Side-chain variants of a minibinder against a VOC family protein

The binder covered a patch of β-strands and adjoining loops on its target, a VOC family protein from Pseudomonadota. This surface presented several aromatic side chains, a stretch of exposed backbone and a few polar and charged groups. All structures and all effects on binding described here were computed by a predictive model, and none was measured.

Target sequence: MRLYGQRVFVEDLKSARQFYHEVLGLSIDWEDADAIGFDIGATLIIEAVGDTDEGDEGGTLVGRFVGCSLAVNDIEASYRSLVEKGVTFSGPPERQHWGGVLAYFRDPYGNVLTLLGE

Starting sequence of the 79-residue minibinder: MTEEEYAGALGRAHFAVNRAAARTDDPEAEMALMTGFHDLDFATPEQRREPAQEFLDALERHGVRDPELERILRRIVAS

The predicted pose of the binder on its target:
């Protein structure tokens, strides 16, 4: 038994594809009409909440703190590279008392993801 | 508390963090919620009390009120 993946909800797959594939540089593992799976060791599943012409139900799933951590070899370099590409961070990487280094960034829909460094 | 109980508490804390974050406009309060959750998630069983207490202190400093999150954290501190 192994962890398959983490779901993250977005409003539009085309713009999400641009962000997660082109800006973050994540590799597409699979893609269908409603979701894209990105290979990050497990699968980051970017899933559309559907057409929201009325705008209400899908929005409650979008813009969340995801709670998973994306480990990187050099968090300072990753932070600077992503900031240069226009990614919004809550602040620079900060060391925690348990030894890890964390930085938080947002996708275009307000979902918050975490970078983890050593 | 058992490891199963702790895992359940983390799941409820994650939900409570999202609920509390939705109620605040303060970016520093939001960051405190996220950081506090990760500190609990990465804590070893022997080192859970300190990050739980620090999380409680951060909630107070930022004026964040979530009774369920506070209850979870206090239980970890007391364990």
């Amino acid at each position: 038994m192994r962890l398959y993946g983490q779901r993250v909800f977005v409003e539009d797959l085309k713009s999400a594809r641009q962000f997660y594939h082109e800006v973050l540089g994540l590799s597409i593992d699979w893609e269908d009409a409603d979701a894209i799976g990105f290979d990050i060791g497990a699968t980051l599943i970017i899933e559309a909440v559907g057409d929201t012409d009325e705008g209400d139900e899908g929005g409650t799933l979008v813009g969340r703190f995801v709670g998973c951590s994306l480990a990187v070899n050099d968090i300072e370099a990753s932070y600077r590279s992503l900031v240069e590409k226009g990614v919004t961070f809550s602040g620079p990487p900060e060391r925690q008392h348990w030894g890890g280094v964390l930085a938080y960034f947002r996708d275009p829909y307000g979902n918050v993801l975490t970078l983890l460094g050593e | 508390m058992t490891e199963e109980e702790y895992a359940g508490a983390l799941g409820r804390a994650h939900f409570a963090v999202n609920r509390a974050a939705a109620r605040t406009d303060d970016p520093e309060a939001e960051m405190a919620l996220m950081t506090g959750f990760h500190d609990l998630d990465f804590a070893t069983p022997e080192q859970r009390r300190e990050p739980a207490q620090e999380f409680l202190d951060a909630l107070e400093r930022h004026g964040v009120r979530d009774p369920e999150l506070e209850r979870i954290l206090r239980r970890i501190v007391a364990s």

In the starting model, binder helix 1 lay against the target loop around F65. Helix 2 crossed the target strands bearing Y104, R106, T114 and L116 and reached the loop containing H97 and W98, where helix 3 also made contact. Each variant was made from, and compared with, the best design at that point, termed the baseline.

(1) F37S+D39V was predicted to make binding much weaker. In the baseline, F37 of binder helix 2 rested against target F65, while binder D39 lay against target H97 and W98 and hydrogen-bonded to the latter. Serine lacks the ring needed for the first contact, and valine the oxygen needed for the hydrogen bond. The variant could not be placed reliably on the target, and either loss may have been responsible.

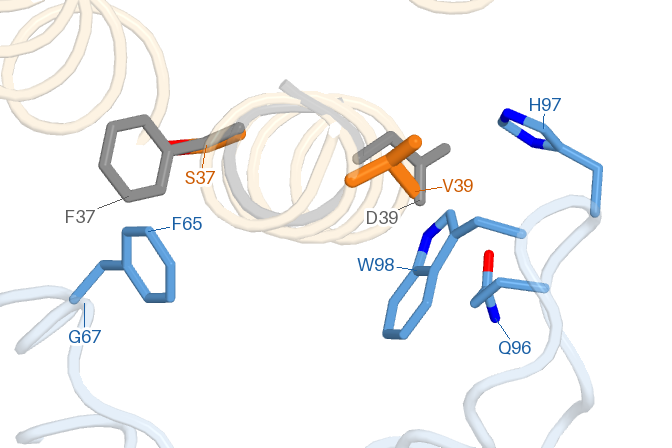
F37S+D39V overlaid on the baseline pose near target F65, H97 and W98, with old side chains in gray, new ones in orange and target residues in blue. Each close-up shows one of several predicted models, with close polar atoms joined by dashes; the description keeps to bonds found in a majority of the models.

(2) For the D41H variant, predicted binding deteriorated sharply. Binder D41, on helix 2, had only grazed target G67, so its contacts did not explain why the variant had no dependable binding mode. The larger imidazole may have fitted poorly beside the target backbone, or the negative charge may have mattered.

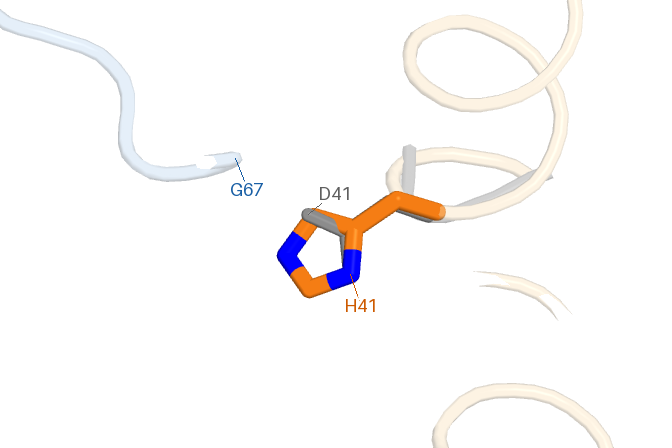
D41H overlaid on the baseline pose beside target G67.

(3) Variant P51F behaved in the model as an improved binder and became the baseline. The proline, on binder helix 3, had scarcely reached target H97, whereas phenylalanine packed against both H97 and W98. An aromatic ring offers a broad, flat surface to such side chains, which probably accounted for the gain. Elsewhere, binder H38 lost its contact with target G67.

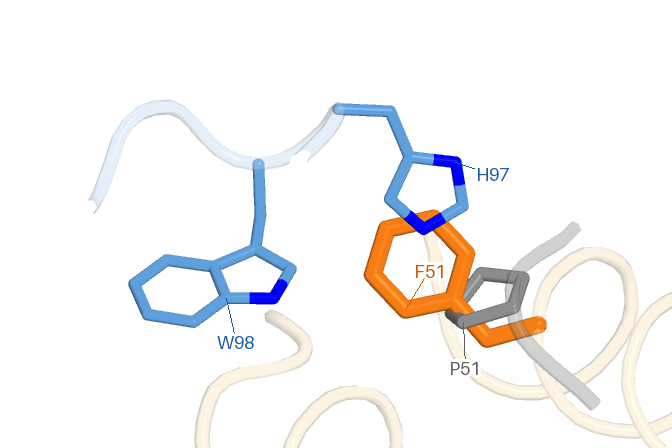
P51F with target H97 and W98.

(4) E30L made computed binding far weaker. Binder E30, on helix 2, had formed a salt bridge with target R106, and the leucine variant yielded no trustworthy complex. A plausible reason was that a hydrocarbon side chain made a poor neighbour for the charged arginine.

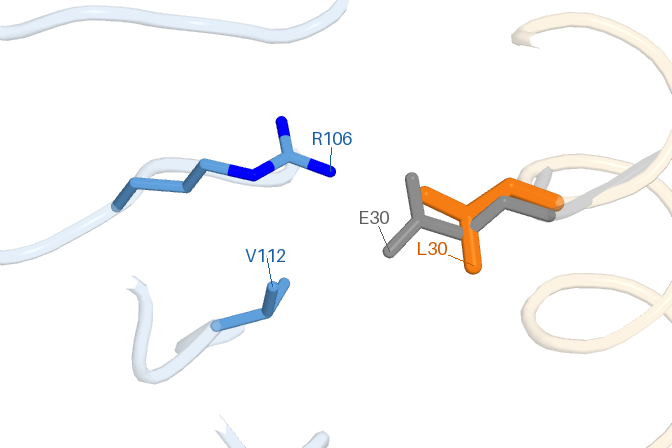
E30L overlaid on the baseline pose near target R106 and V112.

(5) For M31D+F42Y, binding was expected to deteriorate severely. On binder helix 2, M31 had packed against target Y104, and F42 against target W98 and L116. Aspartate introduced a charge at one nonpolar contact and tyrosine a hydroxyl at the other, and both groups are costly to bury without a partner. The variant's placement was uncertain, and the two effects could not be separated.

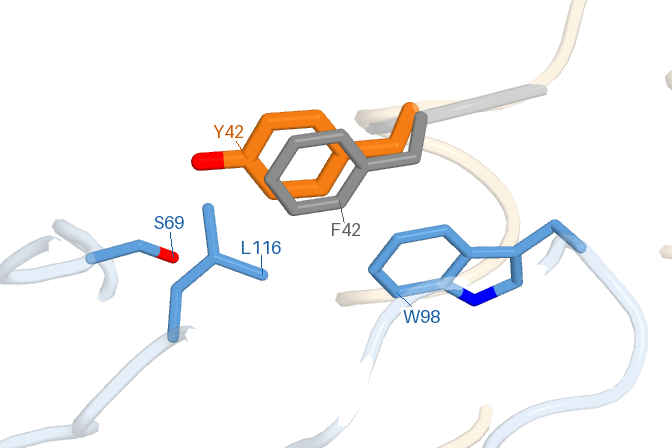
F42Y overlaid on the baseline pose near target S69, W98 and L116.

(6) Variant M34W was modelled as a badly compromised binder. Binder M34, on helix 2, had fitted among target F65, Y104 and V112. Methionine is slender and flexible, and the rigid indole was probably too large for this space, although no reliable structure was available to confirm a clash.

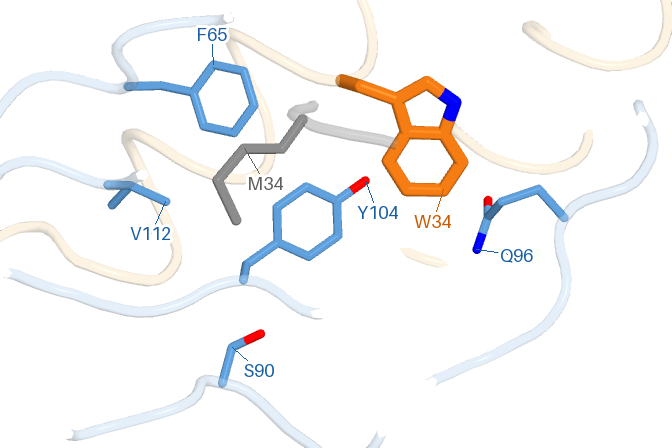
M34W among target F65, S90, Q96, Y104 and V112.

(7) E30L+M34L made predicted binding much weaker, leaving the binder's position unresolved. The pair removed the acidic partner of target R106 and put a branched side chain where methionine had met target F65, Y104 and V112. Because E30L alone had already caused a large loss, this variant did not show whether binder position 34 tolerated leucine.

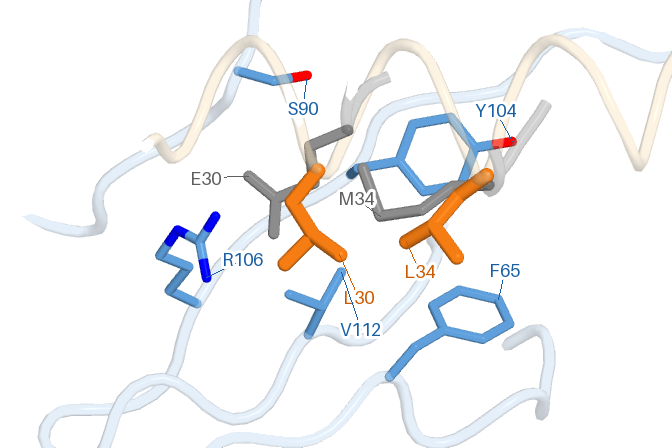
E30L+M34L with target F65, Y104, R106 and V112.

(8) For the D39L+E54M variant, modelled binding fell steeply. In the baseline, binder D39 hydrogen-bonded to target H97 and W98, and binder E54, on helix 3, also bonded to H97. Neither replacement could reproduce these bonds, and no convincing complex emerged. The ring nitrogens of this target loop appeared to need a polar partner, although the contribution of each mutation was unknown.

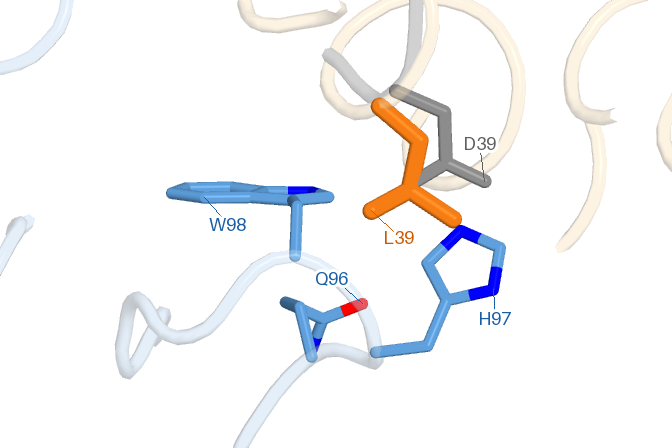
D39L overlaid on the baseline pose near target Q96, H97 and W98.

(9) Variant E54D was predicted to bind about as well as the baseline and was not retained. The shorter acid gave up the hydrogen bond to target H97 and only brushed that residue. Meanwhile, binder N18 gained packing against target F65, and binder H38 against target G67. Either the lost bond contributed little or these contacts offset it.

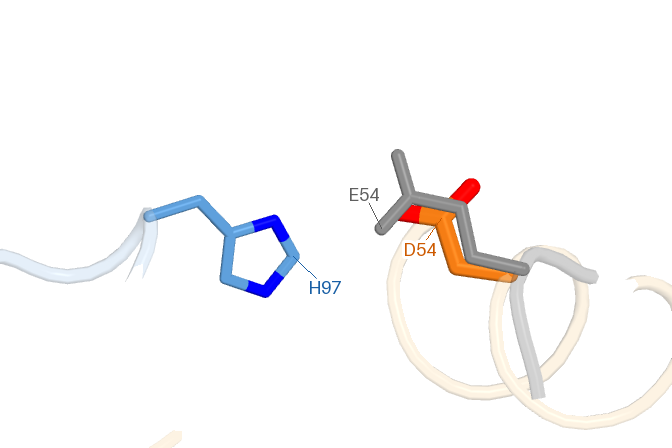
E54D beside target H97.

(10) F37I+D39L greatly weakened computed binding. Isoleucine preserved hydrophobicity at binder position 37 but removed the ring that had met target F65, while leucine again removed the hydrogen-bond partner of target H97 and W98. The variant could not be positioned with confidence. Every variant with a nonpolar residue in place of binder D39 had fared poorly, which suggested a role for the aspartate, but each also carried a second mutation.

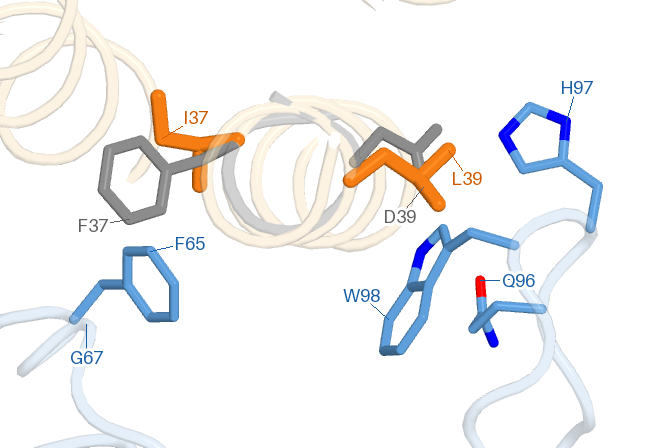
F37I+D39L overlaid on the baseline pose near target F65, G67, H97 and W98.

(11) For the F51L variant, predicted binding deteriorated greatly, and no well-defined complex was obtained. Binder F51 had lain against target H97 and W98, and a branched aliphatic group may have matched those rings less well. Lost packing was an incomplete explanation, however, because the starting design had docked with proline at this position.

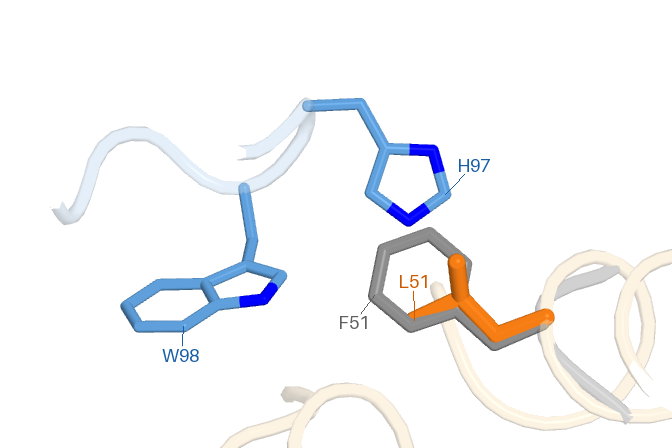
F51L overlaid on the baseline pose beside target H97 and W98.

(12) Variant H14Y+V17F behaved in the model as a severely compromised binder. On binder helix 1, H14 had hydrogen-bonded to the backbone of target F65 and V66, and both H14 and V17 had packed against F65. Bonds to a backbone demand precise geometry, which either larger side chain could have disturbed. With the binding mode uncertain, neither mutation could be singled out.

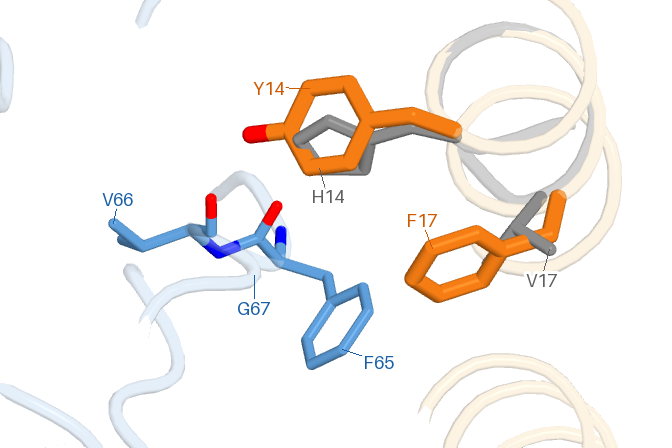
H14Y+V17F overlaid on the baseline pose near target F65, V66 and G67.

(13) A21L made predicted binding much stronger and was carried forward with P51F. The alanine, on binder helix 1, had made no consistent contact, whereas leucine reached target F65, probably burying more of its ring. Packing along the same loop also increased, with binder H14, N18 and H38 meeting target V66, F65 and G67, respectively. In exchange, binder E30 lost its salt bridge to target R106, binder M34 its contact with target V112, and binder T35 its hydrogen bonding to target Y104. The salt bridge itself therefore seemed dispensable in this background, despite the result with E30L.

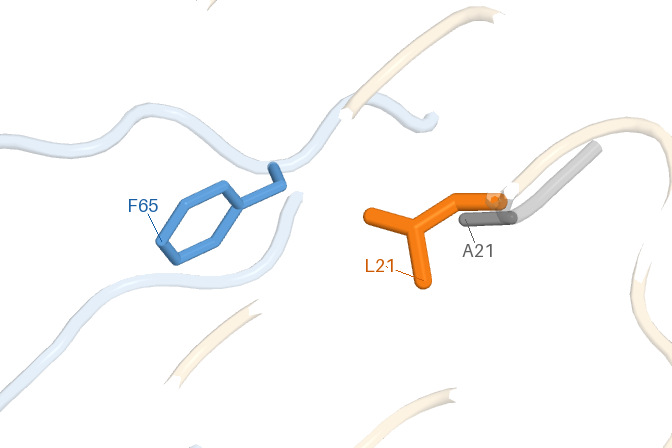
A21L beside target F65.

(14) For the F42R variant, binding was expected to be far poorer. Binder F42 had occupied a largely nonpolar site formed by target S69, W98 and L116. The arginine variant had no reliable placement, possibly because this site could not repay the cost of stripping water from a charged group.

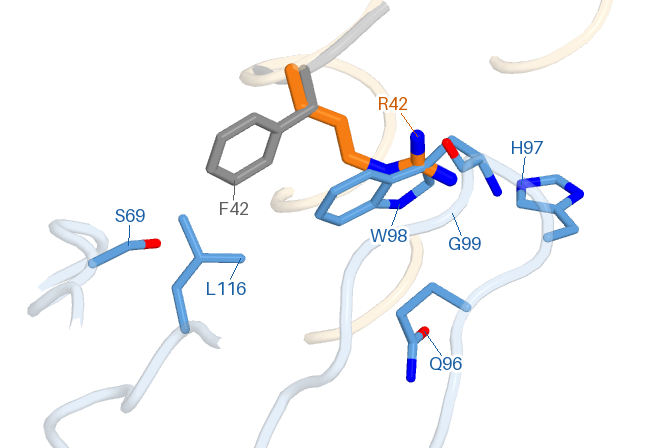
F42R overlaid on the baseline pose near target S69, H97, W98 and L116.

(15) Variant T35N+F37Y was modelled as an improved binder, and both mutations entered the baseline. Binder T35 had only packed against target Y104, whereas asparagine hydrogen-bonded to it, with a backbone bond as well. Tyrosine at binder position 37 preserved the ring contacts with target F65 and G67. Binder E30 also regained its salt bridge to target R106, and binder M34 added a backbone hydrogen bond with Y104. The polar contacts offered a likely explanation, but neither mutation was tested alone.

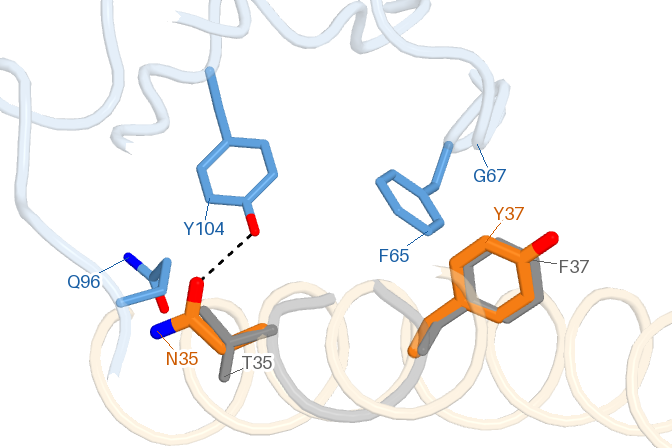
T35N+F37Y with target F65, G67, Q96 and Y104.

(16) F51K made computed binding far weaker. Phenylalanine had covered target H97 and W98, but lysine made only glancing contact with H97. Binder D39 and E54 also lost their hydrogen bonds to that histidine, and D39 no longer packed against it. The ring at binder position 51 may thus have helped to hold the neighbouring polar contacts in place.

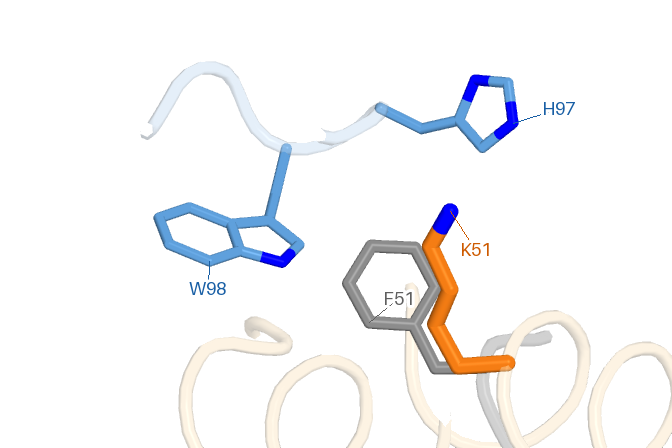
F51K with target H97 and W98.

(17) For H14R+F51Y, predicted binding deteriorated, and the baseline was kept. Arginine at binder position 14 retained the hydrogen bond to the backbone of target V66, but lost the bond to F65 and the packing against both residues. Binder N18 also ceased to pack against F65. Tyrosine at binder position 51 still met target H97 and W98, so the contacts pointed to H14R as the likelier cause, although it was not isolated.

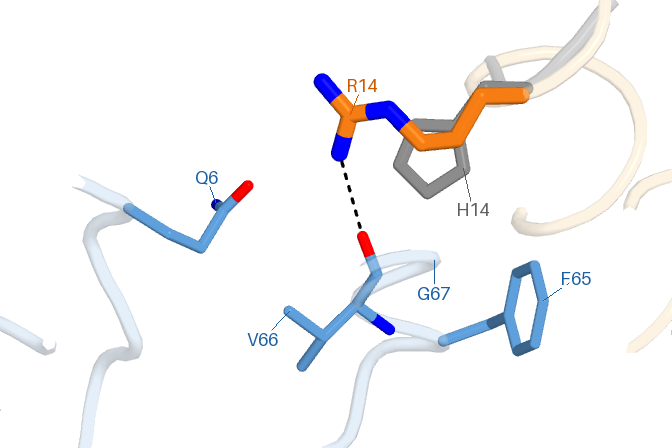
H14R with target Q6, F65, V66 and G67.

The best design overall was variant 15, which carried A21L+T35N+F37Y+P51F. It was predicted to bind far better than the starting design, and its interface was modelled with confidence.

Final sequence: MTEEEYAGALGRAHFAVNRALARTDDPEAEMALMNGYHDLDFATPEQRREFAQEFLDALERHGVRDPELERILRRIVAS

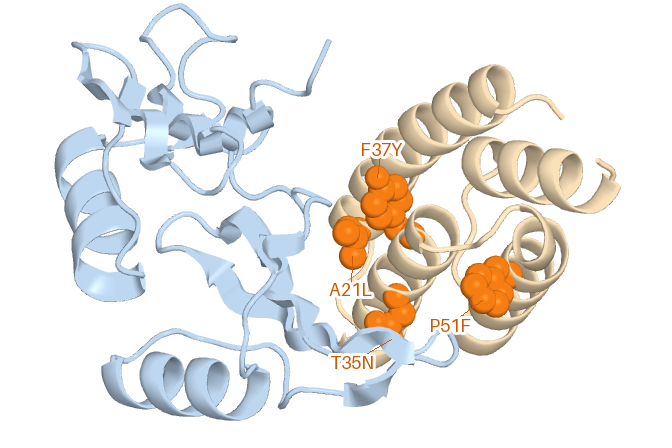
The final complex, with the target in pale blue, the binder in pale orange and side chains that differ from the start as orange spheres.

Taken together, the predictions favored a binder that covered two aromatic regions of the target. Around target F65, they favored leucine at binder position 21, an aromatic ring at 37, flexible methionine at 34 and compact valine at 17, with binder H14 and N18 hydrogen-bonding to the loop backbone. Around target H97 and W98, they favored phenylalanine at binder positions 42 and 51 beside a hydrogen-bonding aspartate at 39, while position 54 accepted either acid. Across the strands, the preferred design set asparagine 35 and methionine 31 against target Y104, and glutamate 30 against target R106. Binder H38 contacted both the F65 loop and the strands but was never varied, and the preferences at 14, 17, 31, 35, 37 and 39 rested on paired mutations. The changes to avoid, according to the predictions, were a positive charge at binder position 42 or 51, leucine at 30 or 51, tryptophan at 34 and histidine at 41. Less certainly, they also included larger residues at 14 and 17, aspartate at 31 and nonpolar residues at 39.